# Substitutions in a minibinder for a CGNR zinc finger protein

The target is a zinc finger CGNR domain-containing protein from Actinomycetes.

Target sequence: MRPSVLTSARRAVAVINAFAGDPAPADLAAILRAHGEPDPVALTAEDVDALRAAAVLLREVFVAPDTDGAAAVLNRLLRERTGPLRLTTHGGATGWHPHLDHDDAPWDDWLIASSCLALAVLVWERGRPPGGSCAASRCGNVYLAQGSGIERRYCSRRCATRERVAAHRRARTAGPRAGRDGDDRLN

Starting binder: MREKYEEVKRKYEEFKEEREREIAEAEERGDEAELARLLRLLERISGYFQSDLAELEAMIRAEQ

Folding the sequences together gives this model.
Amino acid sequence: MRPSVLTSARRAVAVINAFAGDPAPADLAAILRAHGEPDPVALTAEDVDALRAAAVLLREVFVAPDTDGAAAVLNRLLRERTGPLRLTTHGGATGWHPHLDHDDAPWDDWLIASSCLALAVLVWERGRPPGGSCAASRCGNVYLAQGSGIERRYCSRRCATRERVAAHRRARTAGPRAGRDGDDRLN
Amino acid sequence: MREKYEEVKRKYEEFKEEREREIAEAEERGDEAELARLLRLLERISGYFQSDLAELEAMIRAEQ
């Protein structure tokens, strides 16, 4: 798996999850910088609004019920919201790599193009959904699937732990029922 | 490695010169939409050039 694919996919997840709150432009800029976009990253209020809409669209990939559903969402976004595949070096600033947007693309078009490309590669390489939505009650976050091992269910160890504690409390309140859920079920 | 660094640096200078000329033209004619597009392009691609040059410089320094 190329590092740039995982970087772009993690960036999509981070942006989607940031919009579970109300991020300031600086918060989103920090996320982009943490996931490979070099300084400077200057975002206007209009950019934030556009990125919010893009995050809603990208989230549909993660809430799809199976691989066929995720692929269908990706195919729709690739058809409707990206340009044709091209190879670029950004005029010599990088090595040759694929892009689905122009160098001057607005931030939302850039996010959708880079995210859809990365998520499509993950579906291709793994034959399963690129990620999912967190199984913890009251959590709206999404996550990336692990490359191998037990299937992931939670966006974080915090959510997995919180759900395990809640399940334990429910078993105690419901009487003598010996139910047990483990935090190691991020998978 | 030094030869690659100088090549990337030359391309960056050419890129900046061309964008700066286009920006000056857009400013002169008051084309605000084109100016916004060019500023975004300049900022984004300059970032990629600066990152590449920084990586090449670090590699050259590591070789002594």
């Amino acid at each position: 798996m190329r590092p740039s694919v995982l970087t772009s996919a993690r960036r999509a997840v981070a942006v989607i999850n940031a919009f579970a709150g109300d991020p300031a432009p600086a918060d989103l800029a920090a996320i982009l910088r943490a996931h490979g976009e070099p300084d400077p990253v200057a975002l206007t209020a209009e950019d934030v609004d556009a990125l919010r809409a893009a995050a809603v669209l990208l989230r549909e990939v993660f809430v799809a019920p199976d691989t066929d559903g995720a692929a269908a969402v990706l195919n729709r976004l690739l058809r409707e919201r990206t340009g044709p595949l091209r190879l670029t070096t950004h005029g010599g600033a990088t090595g040759w790599h694929p892009h689905l947007d122009h160098d001057d693309a607005p931030w939302d078009d850039w996010l959708i193009a880079s995210s859809c490309l990365a998520l499509a590669v993950l579906v291709w390489e793994r034959g399963r959904p690129p990620g999912g939505s967190c199984a913890a009650s009251r959590c709206g976050n999404v996550y990336l699937a692990q490359g191998s091992g037990i299937e992931r269910r939670y966006c974080s160890r915090r959510c997995a732990t919180r759900e395990r504690v809640a399940a334990h409390r429910r078993a105690r309140t419901a009487g003598p029922r010996a139910g047990r859920d483990g935090d190691d079920r991020l998978n | 490695m030094r030869e690659k660094y100088e090549e990337v640096k030359r391309k960056y200078e050419e890129f900046k010169e061309e964008r700066e000329r286009e920006i000056a033209e857009a400013e002169e004619r008051g084309d605000e939409a084109e100016l916004a597009r060019l500023l975004r392009l300049l900022e984004r691609i300059s970032g990629y050039f600066q990152s590449d040059l920084a990586e090449l410089e670090a590699m050259i320094r590591a070789e002594q």

All structures and binding effects here are computed by a model, not measured.

## Arg44Lys

The model cannot reliably place the starting binder, our first template, so its residues have no assignable contacts. Does lysine at position 44, in the second helix, help?

Result: The substitution is predicted to be deleterious. Placement stays uncertain, leaving no contacts to explain why.

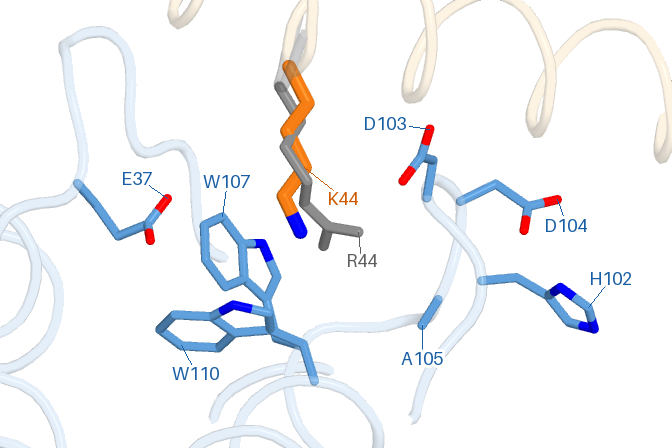
Arg44Lys near target Asp103, Ala105 and Trp110, with the old side chain gray, the new one orange and target residues blue. Only one of the repeated predictions is pictured each time, with dashes for its possible hydrogen bonds; only those that persist from model to model count as bonds in the text.

## Arg37Leu and Phe49Glu

What about removing a positive charge from the second helix and making an aromatic residue acidic?

Result: This mutant is less likely to bind, by the model, and still has no dependable pose.

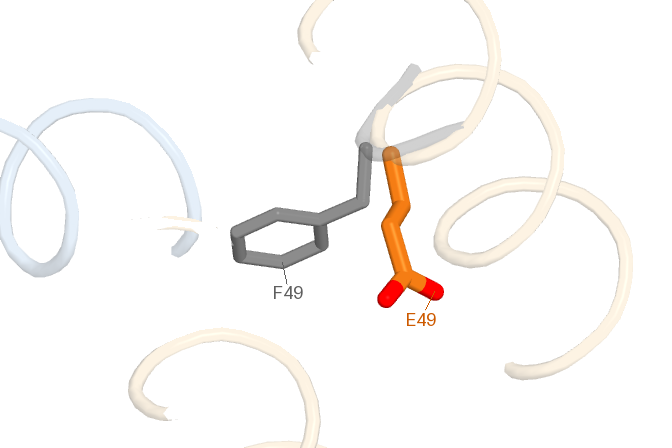
Phe49Glu, with the old binder overlaid on the new pose and no target residue close enough to draw.

## Ile45Arg and Tyr48Glu

Can charged side chains replace two largely hydrophobic ones a helical turn apart?

Result: Weaker binding is predicted, again without a settled interface.

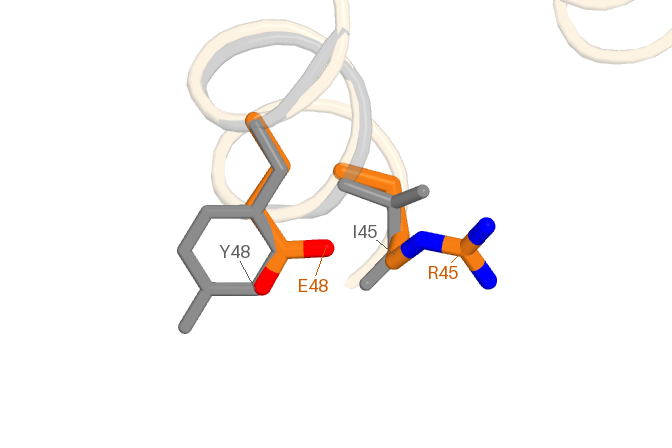
Tyr48Glu and Ile45Arg, with the old binder overlaid on the new pose and no target residue within drawing range.

## Tyr48Leu

Does position 48 do better with an aliphatic side chain?

Result: Leucine is predicted to be deleterious, and the unresolved pose offers no reason.

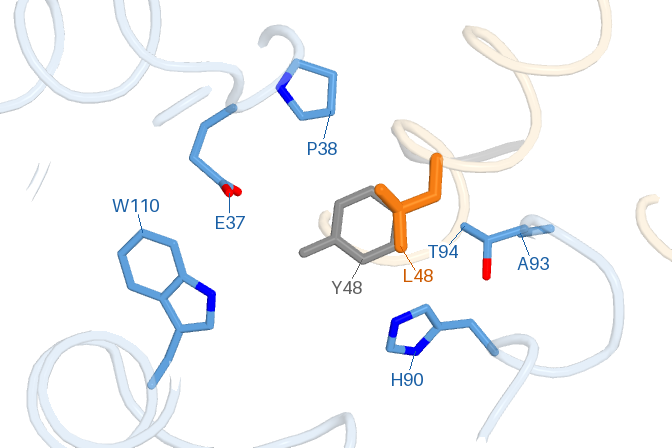
Tyr48Leu near target Glu37, Pro38, His90 and Thr94.

## Lys11Thr and Tyr48Met

What if flexible methionine takes position 48 while the first helix loses a lysine?

Result: The pair is predicted to bind more weakly. Docking remains uncertain, and the template is unchanged.

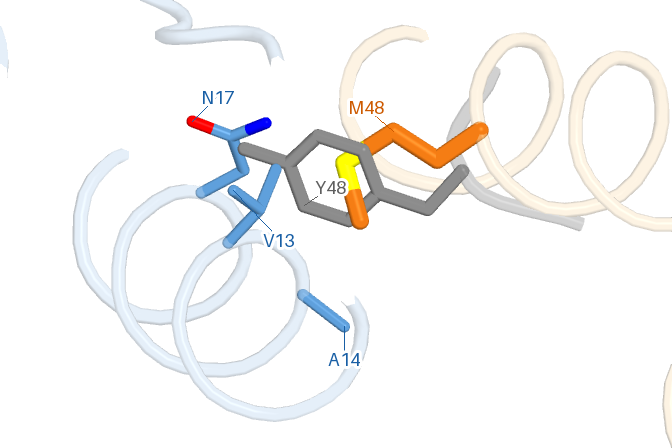
Tyr48Met near target Val13, Ala14 and Asn17, with the old binder overlaid on the new pose.

## Val8Ala, Arg37Leu, Gly47Leu and Tyr48Phe

How does the binder take a smaller residue in its first helix and a greasier second helix?

Result: The model rates binding less likely and finds no convincing placement.

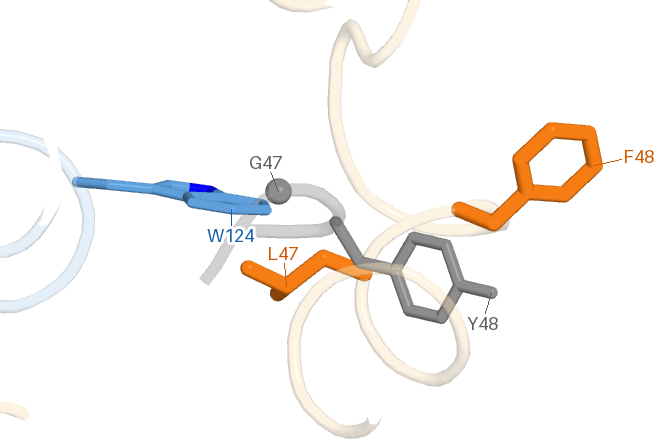
Tyr48Phe and Gly47Leu with target Trp124, the old binder overlaid on the new pose.

## Asp52Asn

Asp52, late in the second helix, has no established partner. What happens when its carboxylate becomes a neutral amide?

Result: The substitution is predicted to be beneficial, and this mutant becomes the template. A defined pose emerges, with Asn52 hydrogen-bonded to the backbone of target Ala93. Asparagine can donate a hydrogen bond to a backbone carbonyl, whereas charged aspartate cannot, which may explain the gain.

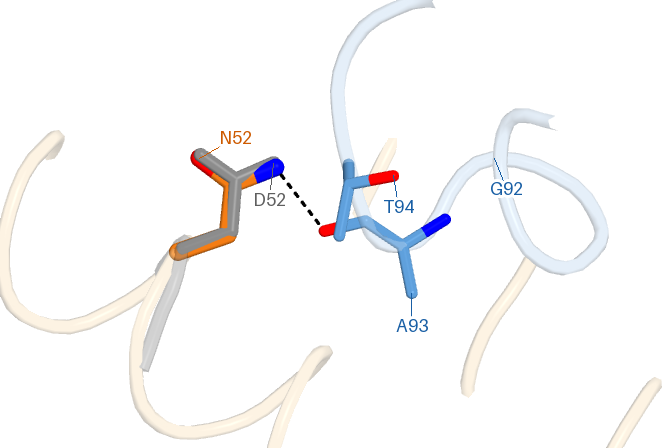
Asp52Asn beside target Gly92, Ala93 and Thr94.

## Arg37Leu and Tyr48Val

Binder Arg37 forms a salt bridge with target Asp104. Binder Tyr48 hydrogen-bonds to target Glu37 and also rests against Pro38, His90 and Thr94. Can smaller hydrophobic residues stand in?

Result: Binding is predicted to be much weaker, and the defined pose disappears. Leucine cannot form the salt bridge and valine has little reach; either could be responsible.

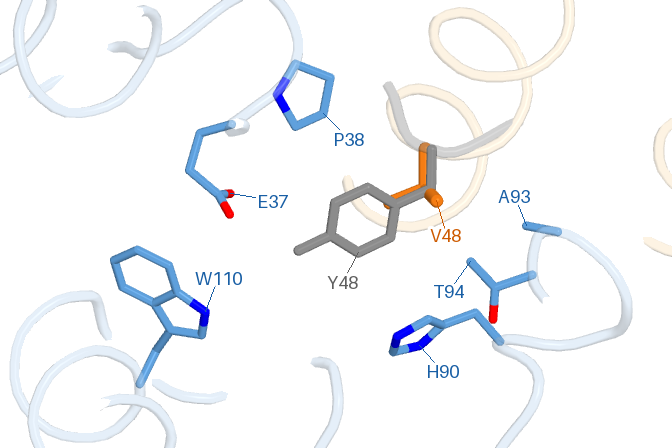
Tyr48Val near target Glu37, Pro38, His90 and Thr94.

## Lys11Leu and Glu43His

Binder Lys11 only brushes target Gly91 and Gly92, while binder Glu43 lies against target Pro40. What does replacing both charged residues do?

Result: This mutant is predicted to bind more tightly and becomes the template. Leu11 settles against target Gly92. His43 hydrogen-bonds to target Glu37 and the Pro40 backbone, and contacts Pro38 and Trp107. Binder Tyr48, meanwhile, lets go of target Glu37 and Pro38. Histidine plausibly suits this acidic loop better than glutamate, though Leu11 may share the credit.

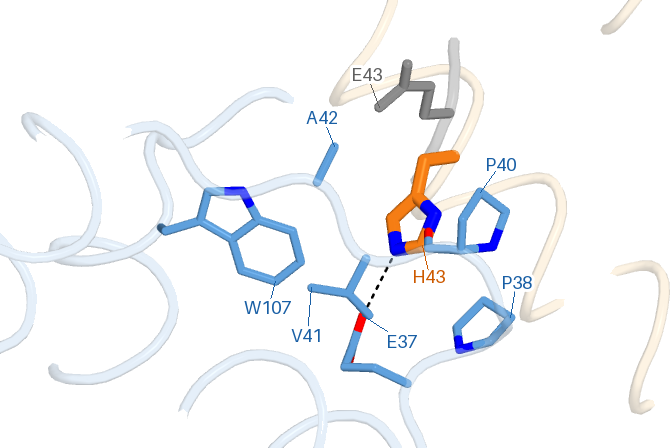
Glu43His among target Glu37, Pro38, Pro40 and Trp107.

## Leu11Arg, His43Glu, Gln50Glu and Asn52Arg

Binder Leu11, His43 and Asn52 hold the contacts just described, and Gln50 grazes target Pro38. Can all four be charged instead?

Result: The set is predicted to be strongly deleterious. Arg11 and Arg52 only skim the target's Gly91–Ala93 stretch, Glu43 keeps just Pro40, and Glu50 has no lasting partner. Binder Tyr48 regains target Glu37 and Pro38 but loses Thr94, and binder Arg44 leaves target Trp110. The lost hydrogen bonds at positions 43 and 52 probably contribute.

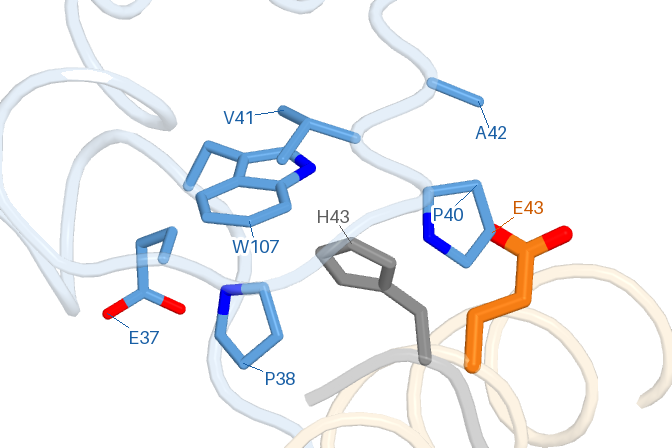
His43Glu among target Glu37, Pro38, Pro40 and Trp107.

## Gln50Arg

Binder Gln50 sits at the interface's edge, just reaching target Pro38. Does a longer, positive side chain matter?

Result: The change is predicted to be roughly neutral and is not kept. Arg50 only grazes target Pro38 and Asp39, forming no salt bridge.

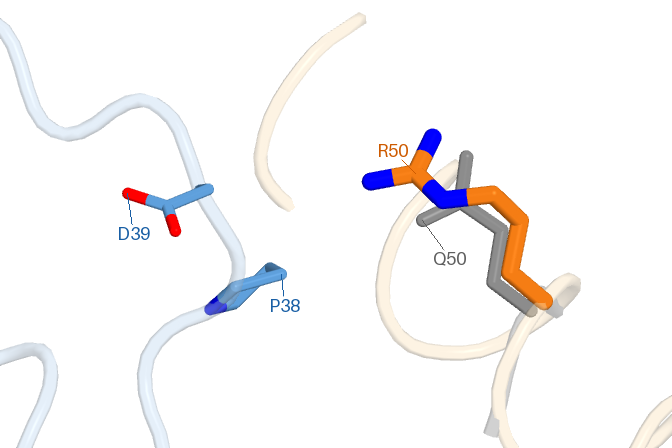
Gln50Arg beside target Pro38 and Asp39.

## Arg44Ile

Binder Arg44 hydrogen-bonds to the backbone of target Asp103 and Ala105 and leans on Trp110. Will a branched hydrophobic residue serve?

Result: Far weaker binding is predicted, with no reliable pose. Isoleucine lacks both arginine's reach and its hydrogen-bonding guanidinium group, which probably anchors this loop.

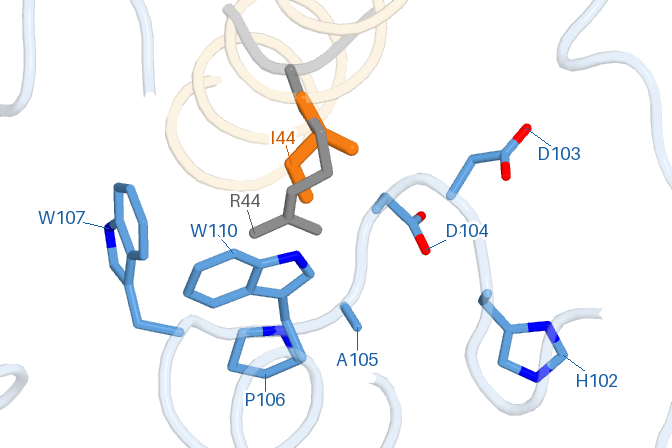
Arg44Ile near target Asp103, Ala105 and Trp110.

## Leu11Glu, Arg40Lys, Arg44Met and Tyr48Arg

Binder Arg40 hydrogen-bonds to the backbone of target Asp104 and Ala105 and contacts Pro106, next to Arg44's site. Binder Leu11 meets target Gly92, and Tyr48 meets target His90 and Thr94. Can all four change together?

Result: By the model, this mutant is much less likely to bind, and its placement becomes uncertain. Removing both guanidinium groups from one target loop is a plausible cause, but the new charges at positions 11 and 48 could also hurt.

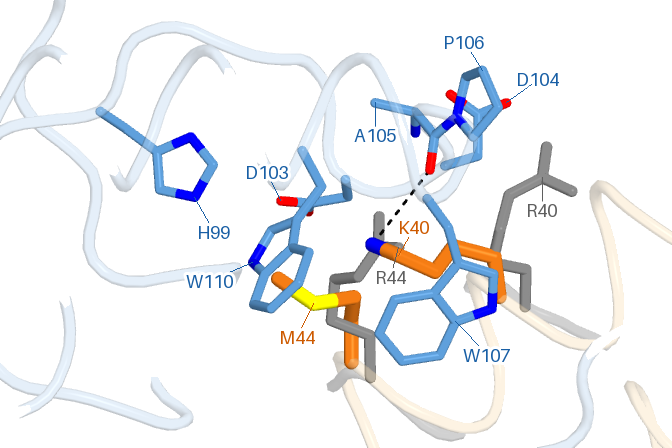
Arg40Lys and Arg44Met near target Asp103 through Trp107 and Trp110.

## Ile45Met, Ser46Thr, Tyr48Met and Ser51Asp

Binder Ile45 contacts target His90 and Asp103, and Tyr48 contacts target His90 and Thr94. Neither serine has a consistent partner. How does this reshaping of the second helix fare?

Result: It is predicted to be beneficial, and all four substitutions enter the template. The methionines keep their predecessors' partners, Thr46 reaches target Pro38, and Asp51 stays unengaged. Binder Leu39, Leu42 and His43 now press against target Pro40. In exchange, binder Leu41 leaves target Asp104, and His43 and Arg44 lose their hydrogen bonds to the target's Pro40 and Asp103 backbone, respectively.

Flexible methionines may let the helix sit more snugly, but no substitution is isolated. Tyr48Met also appeared in an earlier, unfavorable mutant, so its value may depend on context.

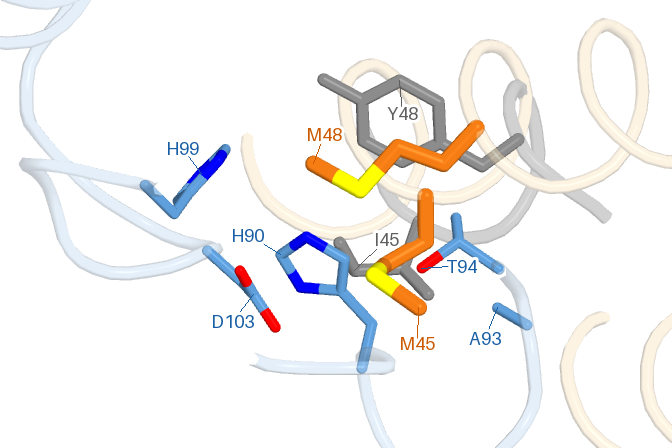
Tyr48Met and Ile45Met near target His90, Thr94 and Asp103.

## Arg37Gln, Arg44Gln, Gly47Ala and Asn52Asp

Binder Arg37 pairs with target Asp104, while Arg44 touches target Asp103 and Trp110 and hydrogen-bonds to the Ala105 backbone. Binder Gly47 skims target Pro38, and Asn52 holds the target's Ala93 backbone. Are other polar residues and an added methyl tolerated?

Result: Predicted binding drops sharply, and the pose is no longer dependable. The mutant removes a salt bridge, shortens position 44 and undoes Asp52Asn, so several causes are plausible.

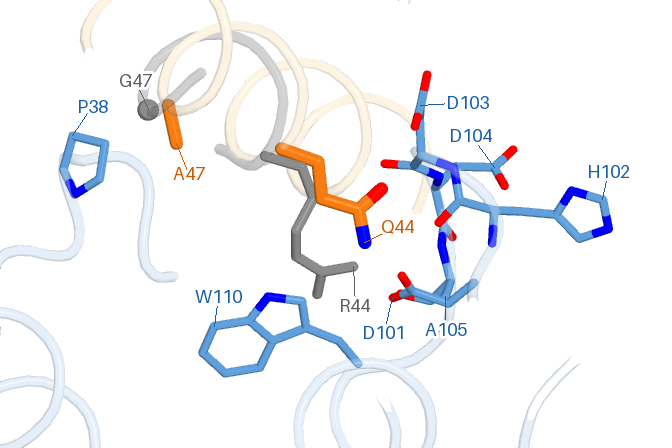
Arg44Gln and Gly47Ala near target Pro38, Asp103, Ala105 and Trp110, with the mutant overlaid on the template's pose.

## Arg44Leu

Binder Arg44 spans target Asp103, Ala105 and Trp110. Can leucine, branched farther out than isoleucine, take over?

Result: Leucine is predicted to be strongly deleterious, leaving no trustworthy pose. Hydrophobic bulk apparently cannot replace arginine's length and hydrogen bonding.

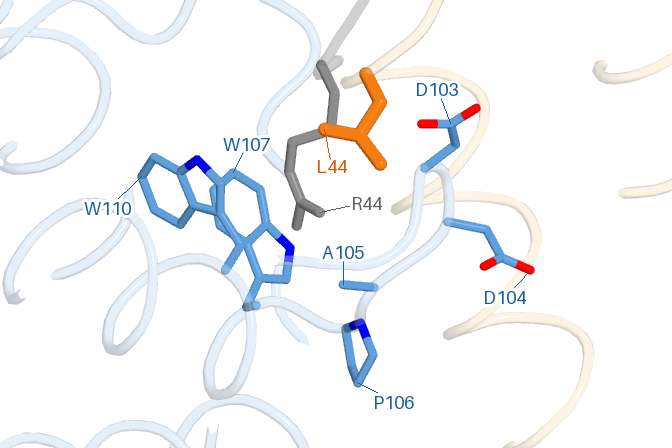
Arg44Leu near target Asp103, Ala105 and Trp110.

## The final design

The best design carries Lys11Leu, Glu43His, Ile45Met, Ser46Thr, Tyr48Met, Ser51Asp and Asp52Asn. It is predicted to bind far more tightly than the starting binder, through a confidently modelled interface.

Final binder: MREKYEEVKRLYEEFKEEREREIAEAEERGDEAELARLLRLLHRMTGMFQDNLAELEAMIRAEQ

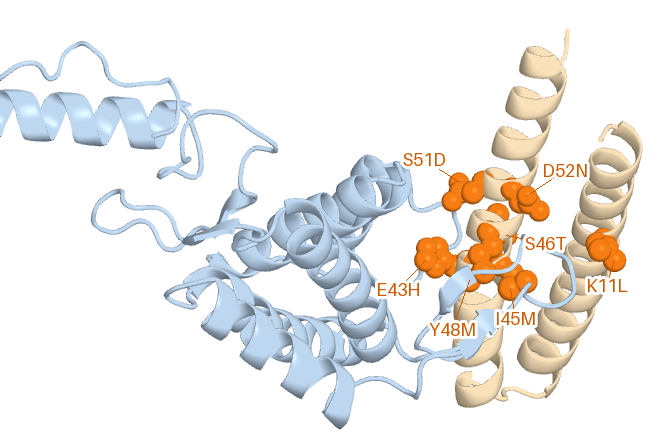
The final complex, with the target pale blue, the binder pale orange and side chains that differ from the start as orange spheres.

## What this target wants

The predictions favor a helix that engages three target loops. At the target's Asp103–Pro106 loop, they favor arginines: binder Arg37 for the Asp104 salt bridge, and Arg40 and Arg44 for backbone hydrogen bonds. Arg44 has the clearest support, since even lysine is predicted to do worse; the other two were changed only in combination.

At the target's His90–Thr94 loop, the model prefers a neutral amide at binder position 52, with hydrophobic Leu11, Met45, Met48 and Phe49 alongside. At the target's Glu37–Pro40 loop, it favors a hydrogen-bonding ring, binder His43, with Leu39, Leu42 and Thr46 against the prolines. Binder Glu55 adds a salt bridge to target Arg2, though its importance is untested, and position 50 accepts glutamine or arginine.

The predictions argue against replacing Arg44 or putting aspartate at binder position 52. Less certainly, they disfavor glutamate at 43, charges at 11 or 48, and losing Arg37.